User: What chemical problem does a binder face on this ABC transporter ATP-binding protein?
Target: MNSQDVVISLDKINFIVMSGSSQLHILKDISLAIQAGATIAITGASGSGKTSLLNIMAGLDLPTSGQVYYGSQEITRLSEDERAKLRANYVGFIFQSFQLITNLTALENIMLPLEIHHRKDVLSLATYWLDKVGLRDRGEHYPLQLSGGEQQRVAIARAFASAPDVLFADEPTGNLDKKTGQTITDLLFDLNRQHQTTLVIVTHDESLAKRCQLHWPLDDGKLLC
Starting minibinder: MERLISSLERVVEKAKEEMDEEDFEELYDLAEEFLRELEENKDDFDKVDELFVKFLRKLKKKGKKSNEKYYKFLVNVITVYLFFKIYVR

Modelled complex:
């Protein structure tokens, strides 16, 4: 593995939003680089800017100033359409509230992003990933027929199936009881080991954060490295 | 919701520039119906998912495999909706 391969870098990122009539400086002069294959936990108190940082790295929000790079490609100057296409190929997401499309089955939820990649083997690939997350017999179930843990397994399968360069997880066990959360954590890191996917996790859960190679505490919009 | 609607409007405008008038008319009718339904149901995210799946299936039925521009529109719609789900979380 070439440790010089940077998948995402941020250069002097600031993020300022309006709250009523006043400004909030959410992220303050953040520079960082994420190496291919790294596992990173971003921790911090509520309101520290963790989710905003994740959103900016993932190309979901534009910073007020500074640049974001995917490899050597600056994404901050791209149009929204160009960023959306790049995100579709470069990043995957796992969210606290699963974010499954409720009128698609588990299998269909995994298939949908694969259609964006013009894959010819969408059904077979989605079926493979459904099996990898232990839901072989649940493919025709809708999200409302699945437990929270099962829904998160579907979301994990969806995220890994597109083979992203970077996988972002925002509080991936936050809506799960402790036992189920541990099981999901084990699954996530087992799949990460098998596929060497770059993994960036936002969490306040210390047991989850301890599983990552790198820990980046965020306090009042500043990284404490 | 506002971001979803405006993004879909941009996707429709791009399709207008790239497609035959006959194909675009059918597409426009479907897209306009979907956008209206989104506006009417903007606070019910489960209903919005239902509406999206309904729209997606109509597009797939009308999209001929030989019509690359229909397929491109389908991909763009899927991309926009998946990123809307990210923001709703």
């Amino acid at each position: 593995m070439n440790s010089q391969d940077v998948v995402i870098s941020l250069d002097k990122i600031n993020f300022i939003v309006m709250s009523g009539s006043s400004q909030l400086h959410i992220l303050k002069d953040i520079s960082l680089a994420i190496q291919a294959g790294a596992t990173i936990a971003i921790t911090g108190a509520s309101g520290s800017g963790k989710t905003s940082l994740l959103n900016i790295m993932a190309g979901l929000d534009l910073p007020t100033s500074g640049q974001v790079y995917y490899g050597s490609q600056e994404i901050t100057r791209l149009s929204e359409d160009e960023r959306a296409k790049l995100r579709a190929n470069y990043v995957g997401f796992i969210f606290q509230s699963f974010q499954l499309i409720t009128n698609l089955t588990a299998l269909e939820n995994i298939m949908l992003p694969l259609e964006i990649h013009h894959r010819k083997d969408v059904l077979s690939l989605a079926t493979y990933w459904l099996d990898k997350v232990g839901l072989r017999d649940r493919g025709e179930h809708y999200p409302l027929q699945l437990s929270g843990g099962e829904q998160q397994r579907v979301a994990i399968a969806r995220a890994f199936a597109s083979a992203p360069d970077v996988l972002f997880a925002d509080e991936p066990t936050g809506n799960l009881d402790k036992k189920t959360g541990q099981t999901i954590t084990d699954l996530l890191f087992d799949l990460n080991r098998q596929h060497q996917t770059t993994l960036v996790i936002v969490t306040h859960d210390e047991s989850l954060a301890k599983r990552c190679q790198l820990h980046w505490p965020l306090d009042d919009g500043k990284l404490l490295c | 919701m506002e971001r979803l609607i405006s993004s879909l409007e941009r996707v429709v405008e791009k399709a207008k520039e790239e497609m035959d008038e006959e194909d675009f008319e059918e597409l426009y009718d479907l897209a306009e119906e979907f956008l209206r339904e989104l506006e009417e149901n903007k606070d019910d995210f489960d209903k919005v998912d239902e509406l999206f799946v309904k729209f997606l299936r109509k597009l797939k039925k009308k999209g001929k495999k030989s019509n690359e521009k229909y397929y491109k529109f389908l991909v763009n719609v899927i991309t926009v909706y998946l990123f809307f789900k990210i923001y709703v979380r």

Advisor: The site mixes hydrophobic side chains with charged helices and polar loops, so a binder must cover greasy surface without stranding charges. All structures and effects here are computed, and none is confirmed by experiment. Replaced residues are the binder's, and the residues they touch are the target's. The parent is the best design so far.

User: Asp46 grazes Thr102 and Asn103, while Asp49 lies against Ile101 and hydrogen-bonds to Thr102. Do tyrosine in place of Asp46 and methionine in place of Asp49 affect binding at all?

Advisor: Yes, they greatly weaken predicted binding, leaving no reliable pose. Methionine probably cannot reproduce aspartate's hydrogen bonds, though tyrosine may share the blame.

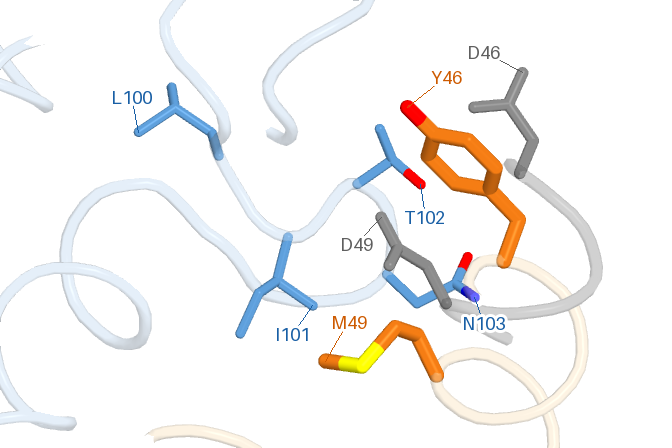
Tyr46 and Met49 near the target's Ile101, Thr102 and Asn103, with old side chains gray, new ones orange and target residues blue. These views use one predicted model apiece and draw its polar contacts as dashes; a bond that most other predictions lack is treated as absent in the text.

User: Val53 rests on Asn103 and Leu104, and Val75 on Ile116. How do alanine in place of Val53 and glycine in place of Val75 look?

Advisor: Very promising: predicted binding improves greatly, making this the parent. Ala53 keeps both partners and Gly75 only brushes Ile116. The binder's Leu56 now reaches Leu104, and its Arg57 hydrogen-bonds to the Asn103 backbone. Smaller side chains may let the helices settle closer.

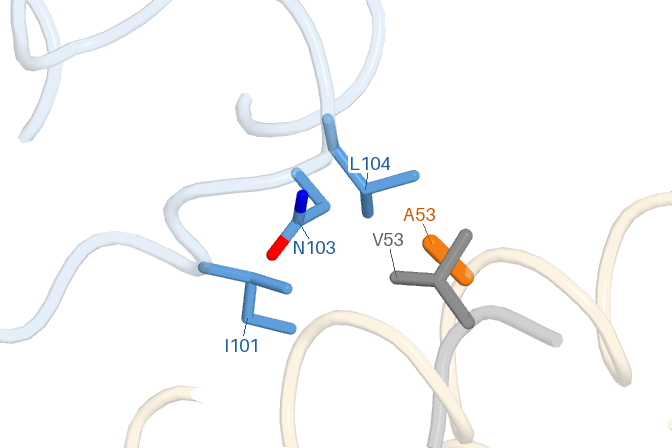
Ala53 beside the target's Ile101, Asn103 and Leu104.

User: Asp49 bonds to Thr102, and Lys65 has no steady partner. Should glutamate in place of Asp49, with isoleucine in place of Lys65, bind worse than the parent?

Advisor: Yes, far worse in the prediction, with no dependable pose. Glutamate keeps the charge, so its extra length may be the trouble, unless isoleucine disturbs the binder's loop.

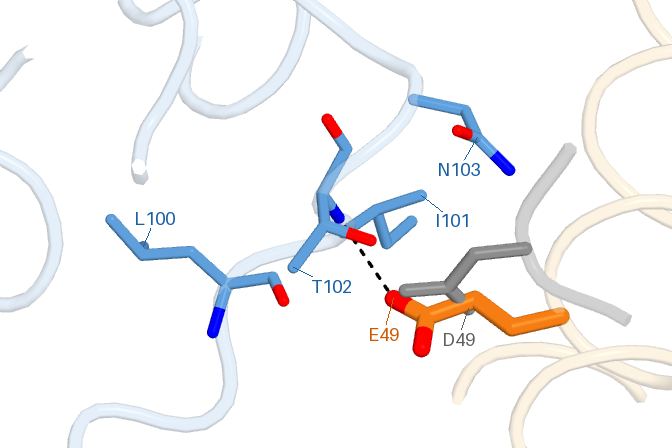
Glu49 near the target's Ile101, Thr102 and Asn103.

User: Phe52 touches Ile101, Arg57 holds Asn103 and Glu108, and Ile86 sits against Leu60, Phe93 and Phe95. Weaker or stronger: histidine in place of Phe52, phenylalanine in place of Arg57 and glutamate in place of Ile86?

Advisor: Much weaker, as modelled, and the placement is uncertain. Putting a carboxylate into a hydrophobic patch and removing a salt bridge are both plausible causes.

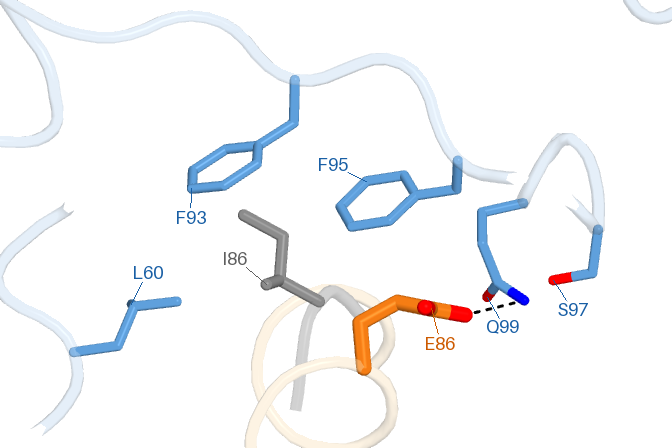
Glu86 near the target's Leu60, Phe93 and Phe95.

User: Lys65 is free, Phe83 contacts Leu60 and Arg87, and Arg89 engages Asn55, Phe95, Gln99 and Asp170. Characterise glutamate in place of Lys65, valine in place of Phe83 and tyrosine in place of Arg89.

Advisor: Very unfavourable: predicted binding suffers badly. Glu65 stays free and Val83 merely grazes Arg87. Tyr89 keeps Phe95 and Gln99 but loses Asn55, and its Asp170 salt bridge becomes a hydrogen bond. The thinner contact may be responsible.

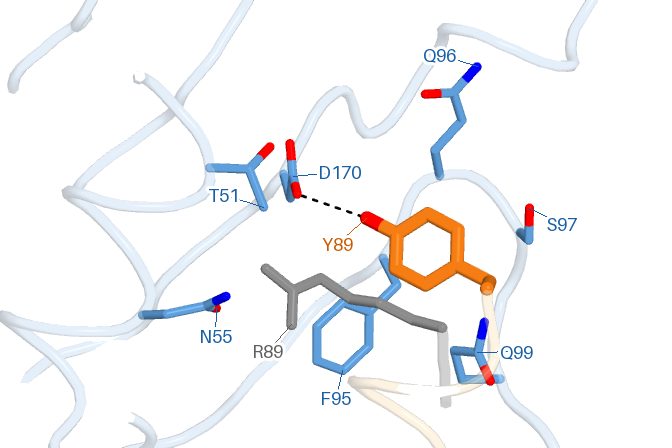
Tyr89 among the target's Asn55, Phe95, Gln99 and Asp170.

User: From those same starting contacts, is the mutant with glutamate in place of Phe83 and tyrosine in place of Arg89 a stronger binder or a weaker one?

Advisor: Neither; it is predicted to bind equivalently, so the parent stays. Glu83 touches Ala84 and pairs with Arg87, though close to the like-charged Glu80. Tyr89 keeps only Gln99. Tyrosine is thus tolerable here, suggesting that Val83 or Glu65 hurt the previous mutant.

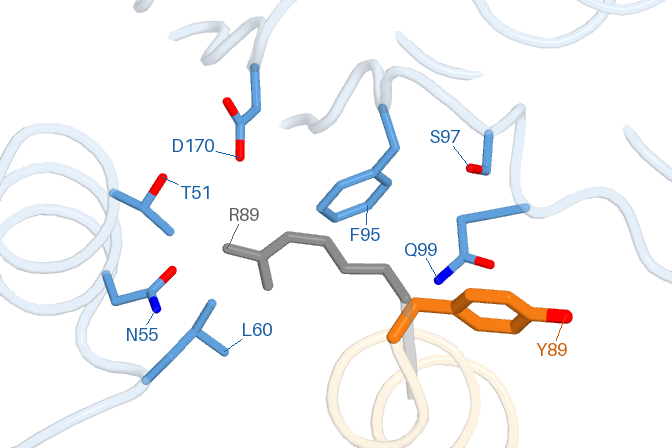
Tyr89 with the target's Phe95, Gln99 and Asp170.

User: Arg3 has no steady contact now, Tyr71 leans on His118, and Asn76 skims Lys85. Do histidine in place of Arg3, arginine in place of Tyr71 and aspartate in place of Asn76 do anything?

Advisor: Yes, they strengthen predicted binding and are carried forward. Arg71 gains a backbone hydrogen bond with His118, and the binder's Lys60 packs against Glu115, either of which may help. His3 and Asp76 have no steady partners in this model.

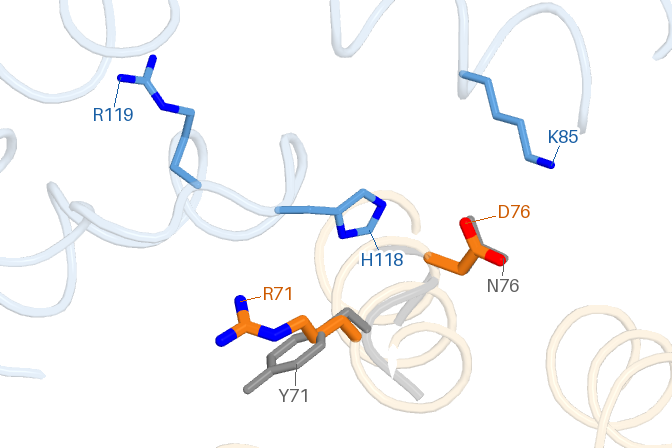
Arg71 and Asp76 near the target's Lys85 and His118.

User: The binder's Lys60 pairs with Glu115, and its Lys85 touches Ile101. How do glutamate in place of Lys60 and isoleucine in place of Lys85 look?

Advisor: Very poor; predicted binding deteriorates sharply and the pose changes. Glu60 has no steady partner, while Ile85 makes a backbone hydrogen bond with Arg87. Repulsion between Glu60 and the target's Glu115 is a likely cause.

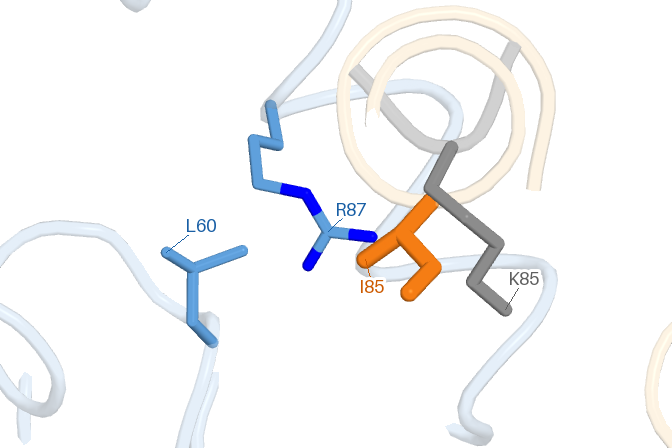
Ile85 near the target's Leu60 and Arg87, with the old binder superimposed.

User: Gly75 brushes Glu115 and Ile116, and Ile78 packs against both and Leu112. Should arginine in place of Gly75 and threonine in place of Ile78 bind worse?

Advisor: Yes, far worse, by prediction. The binder docks differently, with Arg75 grazing Thr102 and Thr78 unengaged. Arginine probably crowds a close approach, while threonine offers less hydrophobic surface.

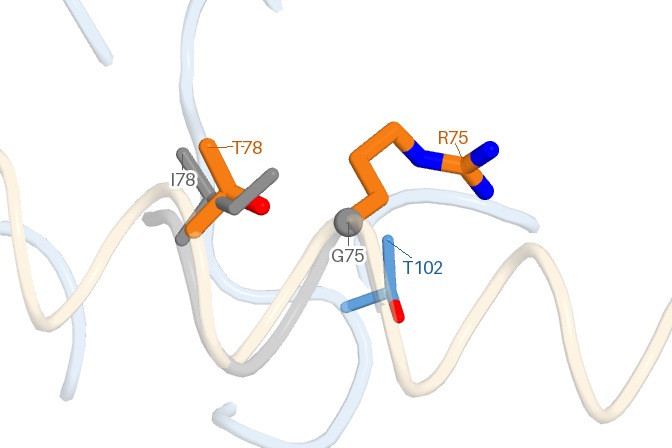
Arg75 and Thr78 with the target's Thr102, the old binder superimposed.

User: Lys14 and Lys72 both lie near the target's Lys85, and Arg89 touches Gln99. Weaker or stronger: threonine in place of Lys14, isoleucine in place of Lys72 and tryptophan in place of Arg89?

Advisor: Much weaker in the prediction, with no trustworthy pose. Relieving like-charge repulsion ought to help, so the contacts leave this unexplained.

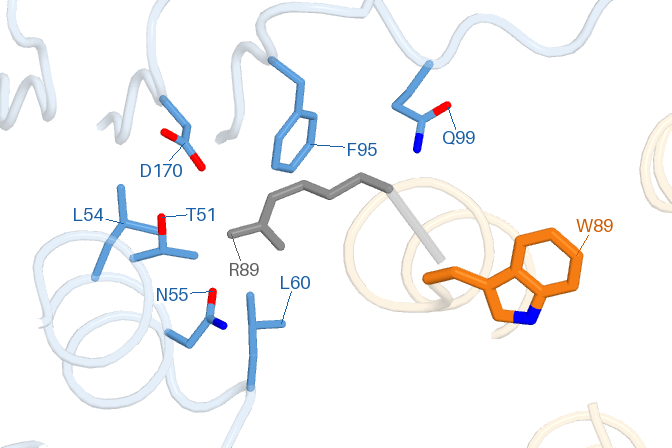
Trp89, overlaid on the parent's pose, near the target's Asn55, Phe95 and Gln99.

User: Ala53 meets Asn103 and Leu104, Leu82 meets Leu112, and Phe83 meets Leu60 and Arg87. Characterise asparagine in place of Ala53, isoleucine in place of Leu82 and arginine in place of Phe83.

Advisor: Strongly unfavourable as computed, with no settled arrangement. Arg83 would face the target's positive Arg87, and asparagine adds bulk where alanine fits; either might be costly.

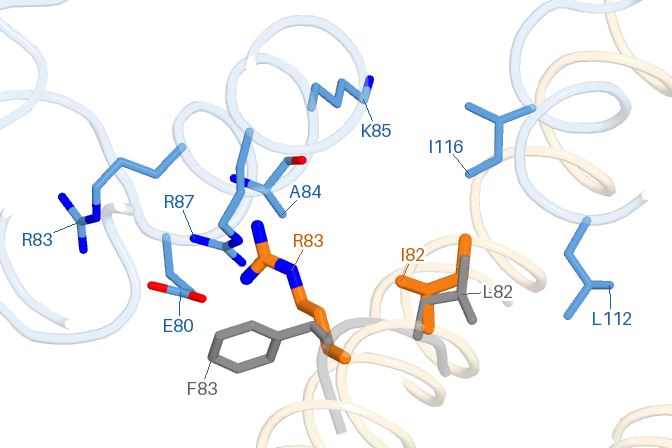
Ile82 and Arg83, overlaid on the parent's pose, near the target's Arg87 and Leu112.

User: Leu56 covers Leu104, Lys60 pairs with Glu115, and Ile78 contacts Leu112, Glu115 and Ile116. Which describes proline in place of Leu56, arginine in place of Lys60 and valine in place of Ile78: stronger or weaker?

Advisor: A far weaker predicted binder, lacking a reliable pose. Proline disrupts helical hydrogen bonding, making it the leading suspect, though the replacements are not separated.

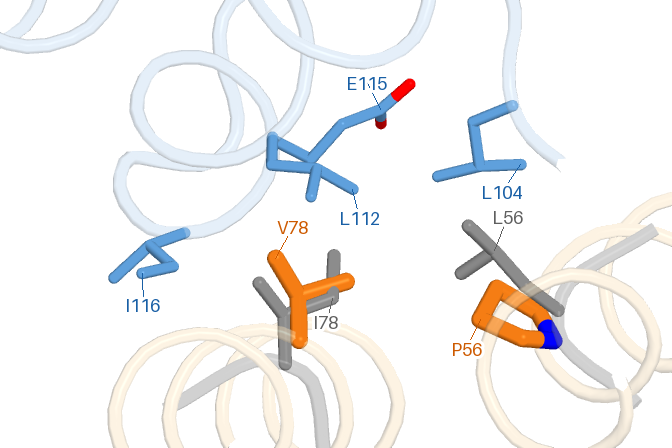
Pro56 and Val78, overlaid on the parent's pose, near the target's Leu104, Leu112 and Ile116.

User: Gly75 skims Glu115 and Ile116, Thr79 skims Ala84, Ala88 and Ile116, and Lys85 touches Ile101. Do phenylalanine in place of Gly75, tyrosine in place of Thr79 and histidine in place of Lys85 matter?

Advisor: Yes, they greatly weaken predicted binding, and no convincing pose emerges. Two large rings may not fit where the binder's helix runs close to Ile116.

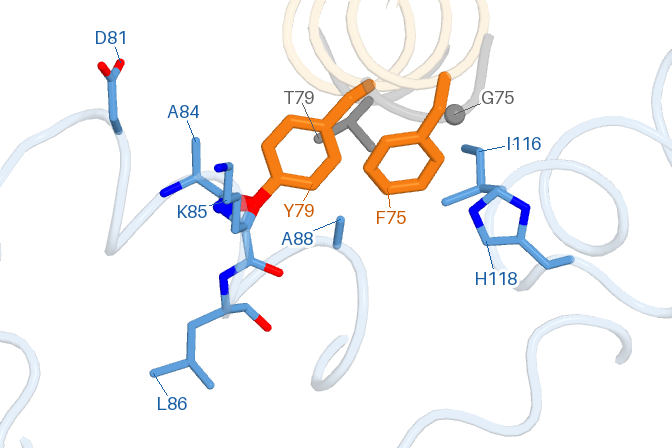
Phe75 and Tyr79 near the target's Ala84, Ala88 and Ile116.

User: Neither Glu17 nor Tyr87 has a steady contact in this parent. How do lysine in place of Glu17 and lysine in place of Tyr87 look?

Advisor: Promising: predicted binding improves, and this becomes the parent. Lys17 stays free, but Lys87 hydrogen-bonds to the Leu60 backbone and pairs with Asp61. That polar anchor plausibly explains the gain, although packing also shifts elsewhere.

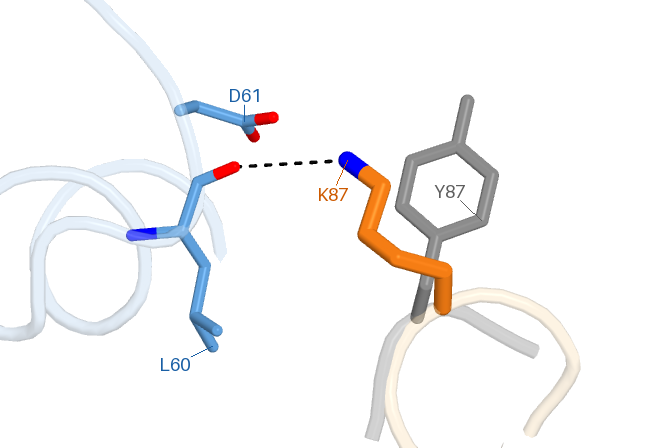
Lys87 beside the target's Leu60 and Asp61.

User: Thr79 rests on Ala84, and Ile86 on Leu60, Phe93 and Phe95. Should histidine in place of Thr79 and leucine in place of Ile86 bind worse?

Advisor: Yes, it is expected to bind worse than the parent. His79 hydrogen-bonds to the Ala84 backbone and reaches Ala88 and Ile116, but Leu86 keeps only Phe95, and the binder's Arg10 loses Asp81. Together they may unseat the helix.

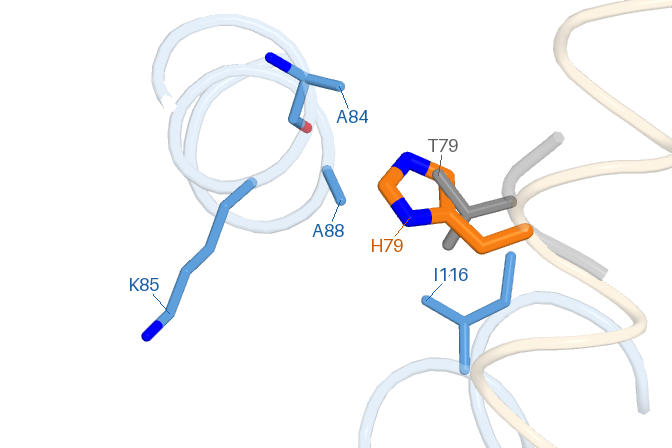
His79 among the target's Ala84, Ala88 and Ile116.

User: Lys60 pairs with Glu115, Phe83 touches Leu60, Glu80 and Arg87, and Ile86 covers its hydrophobic patch. Weaker or stronger: arginine in place of Lys60, asparagine in place of Phe83 and leucine in place of Ile86?

Advisor: Stronger, as predicted, giving a new parent. Arg60 bridges Glu108 and Glu115 and touches Met111, Asn83 hydrogen-bonds to Glu80 and Arg87, and Leu86 retains Leu60, Phe93 and Phe95. The added polar bonds probably outweigh Asp49 losing its contacts. Neither Arg60 nor Leu86 appears inherently harmful.

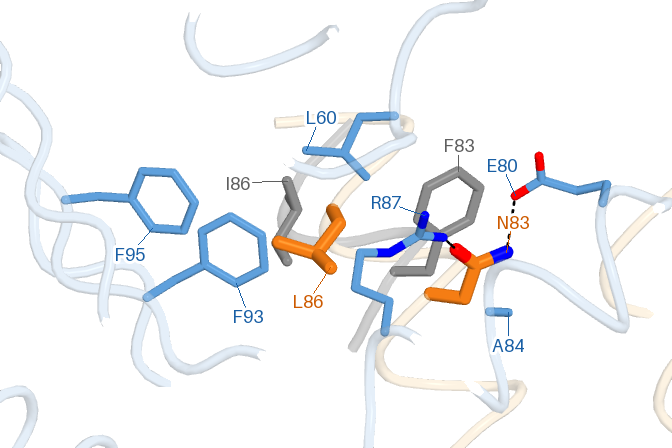
Asn83 and Leu86 with the target's Leu60, Glu80, Arg87, Phe93 and Phe95.

User: Glu50 makes a backbone hydrogen bond with Asn103, Thr79 touches Ala88, and Lys85 now lacks a steady partner. Characterise lysine in place of Glu50, histidine in place of Thr79 and arginine in place of Lys85.

Advisor: Neutral: predicted binding is essentially unaltered, and the parent stays. Lys50 keeps the backbone bond, His79 contacts Ala84 and Ile116, and Arg85 grazes the Ile101 loop. Elsewhere the binder's Arg57 gains Tyr142 while its Ser7 loses Asp81, so gains and losses may cancel.

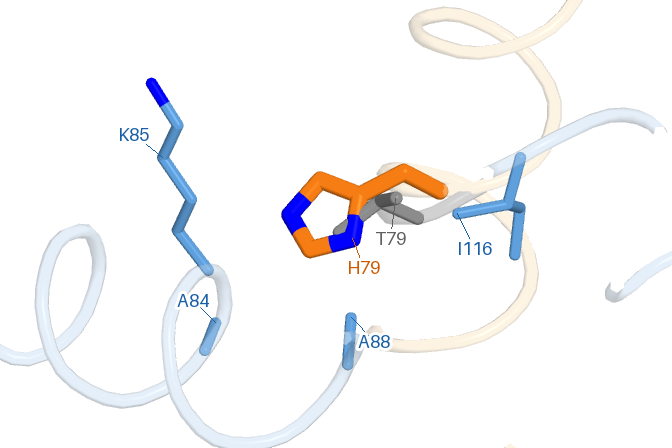
His79 near the target's Ala84, Ala88 and Ile116.

User: Which design is best overall?

Advisor: The mutant that introduces Arg60, Asn83 and Leu86, confidently modelled and predicted to bind far better than the start: MEHLISSLERVVEKAKKEMDEEDFEELYDLAEEFLRELEENKDDFDKVDELFAKFLRKLRKKGKKSNEKYRKFLGDVITVYLNFKLKVR

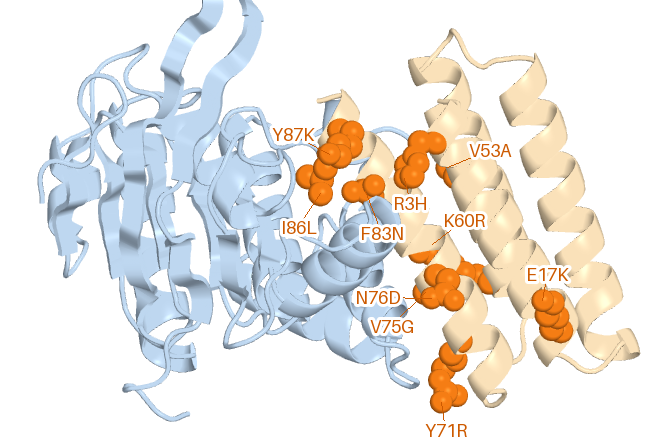
The final complex, with target pale blue, binder pale orange and side chains differing from the start as orange spheres.

User: What does this target want from a binder?

Advisor: The predictions favor hydrophobic side chains at binder positions 56, 78, 82 and 86, covering the target's Leu104, Leu112, Ile116 and the Leu60, Phe93 and Phe95 patch, with small residues at 53 and 75. They favor positive residues at 57 and 60 facing Glu108 and Glu115, lysine at 87 by the Leu60 backbone, and a polar partner for Arg87 at 83.

They argue against bulk at 75, acids at 60 or 86, arginine at 83, proline within the helix and lengthening Asp49. Since replacements always come in groups, each individual preference remains an inference.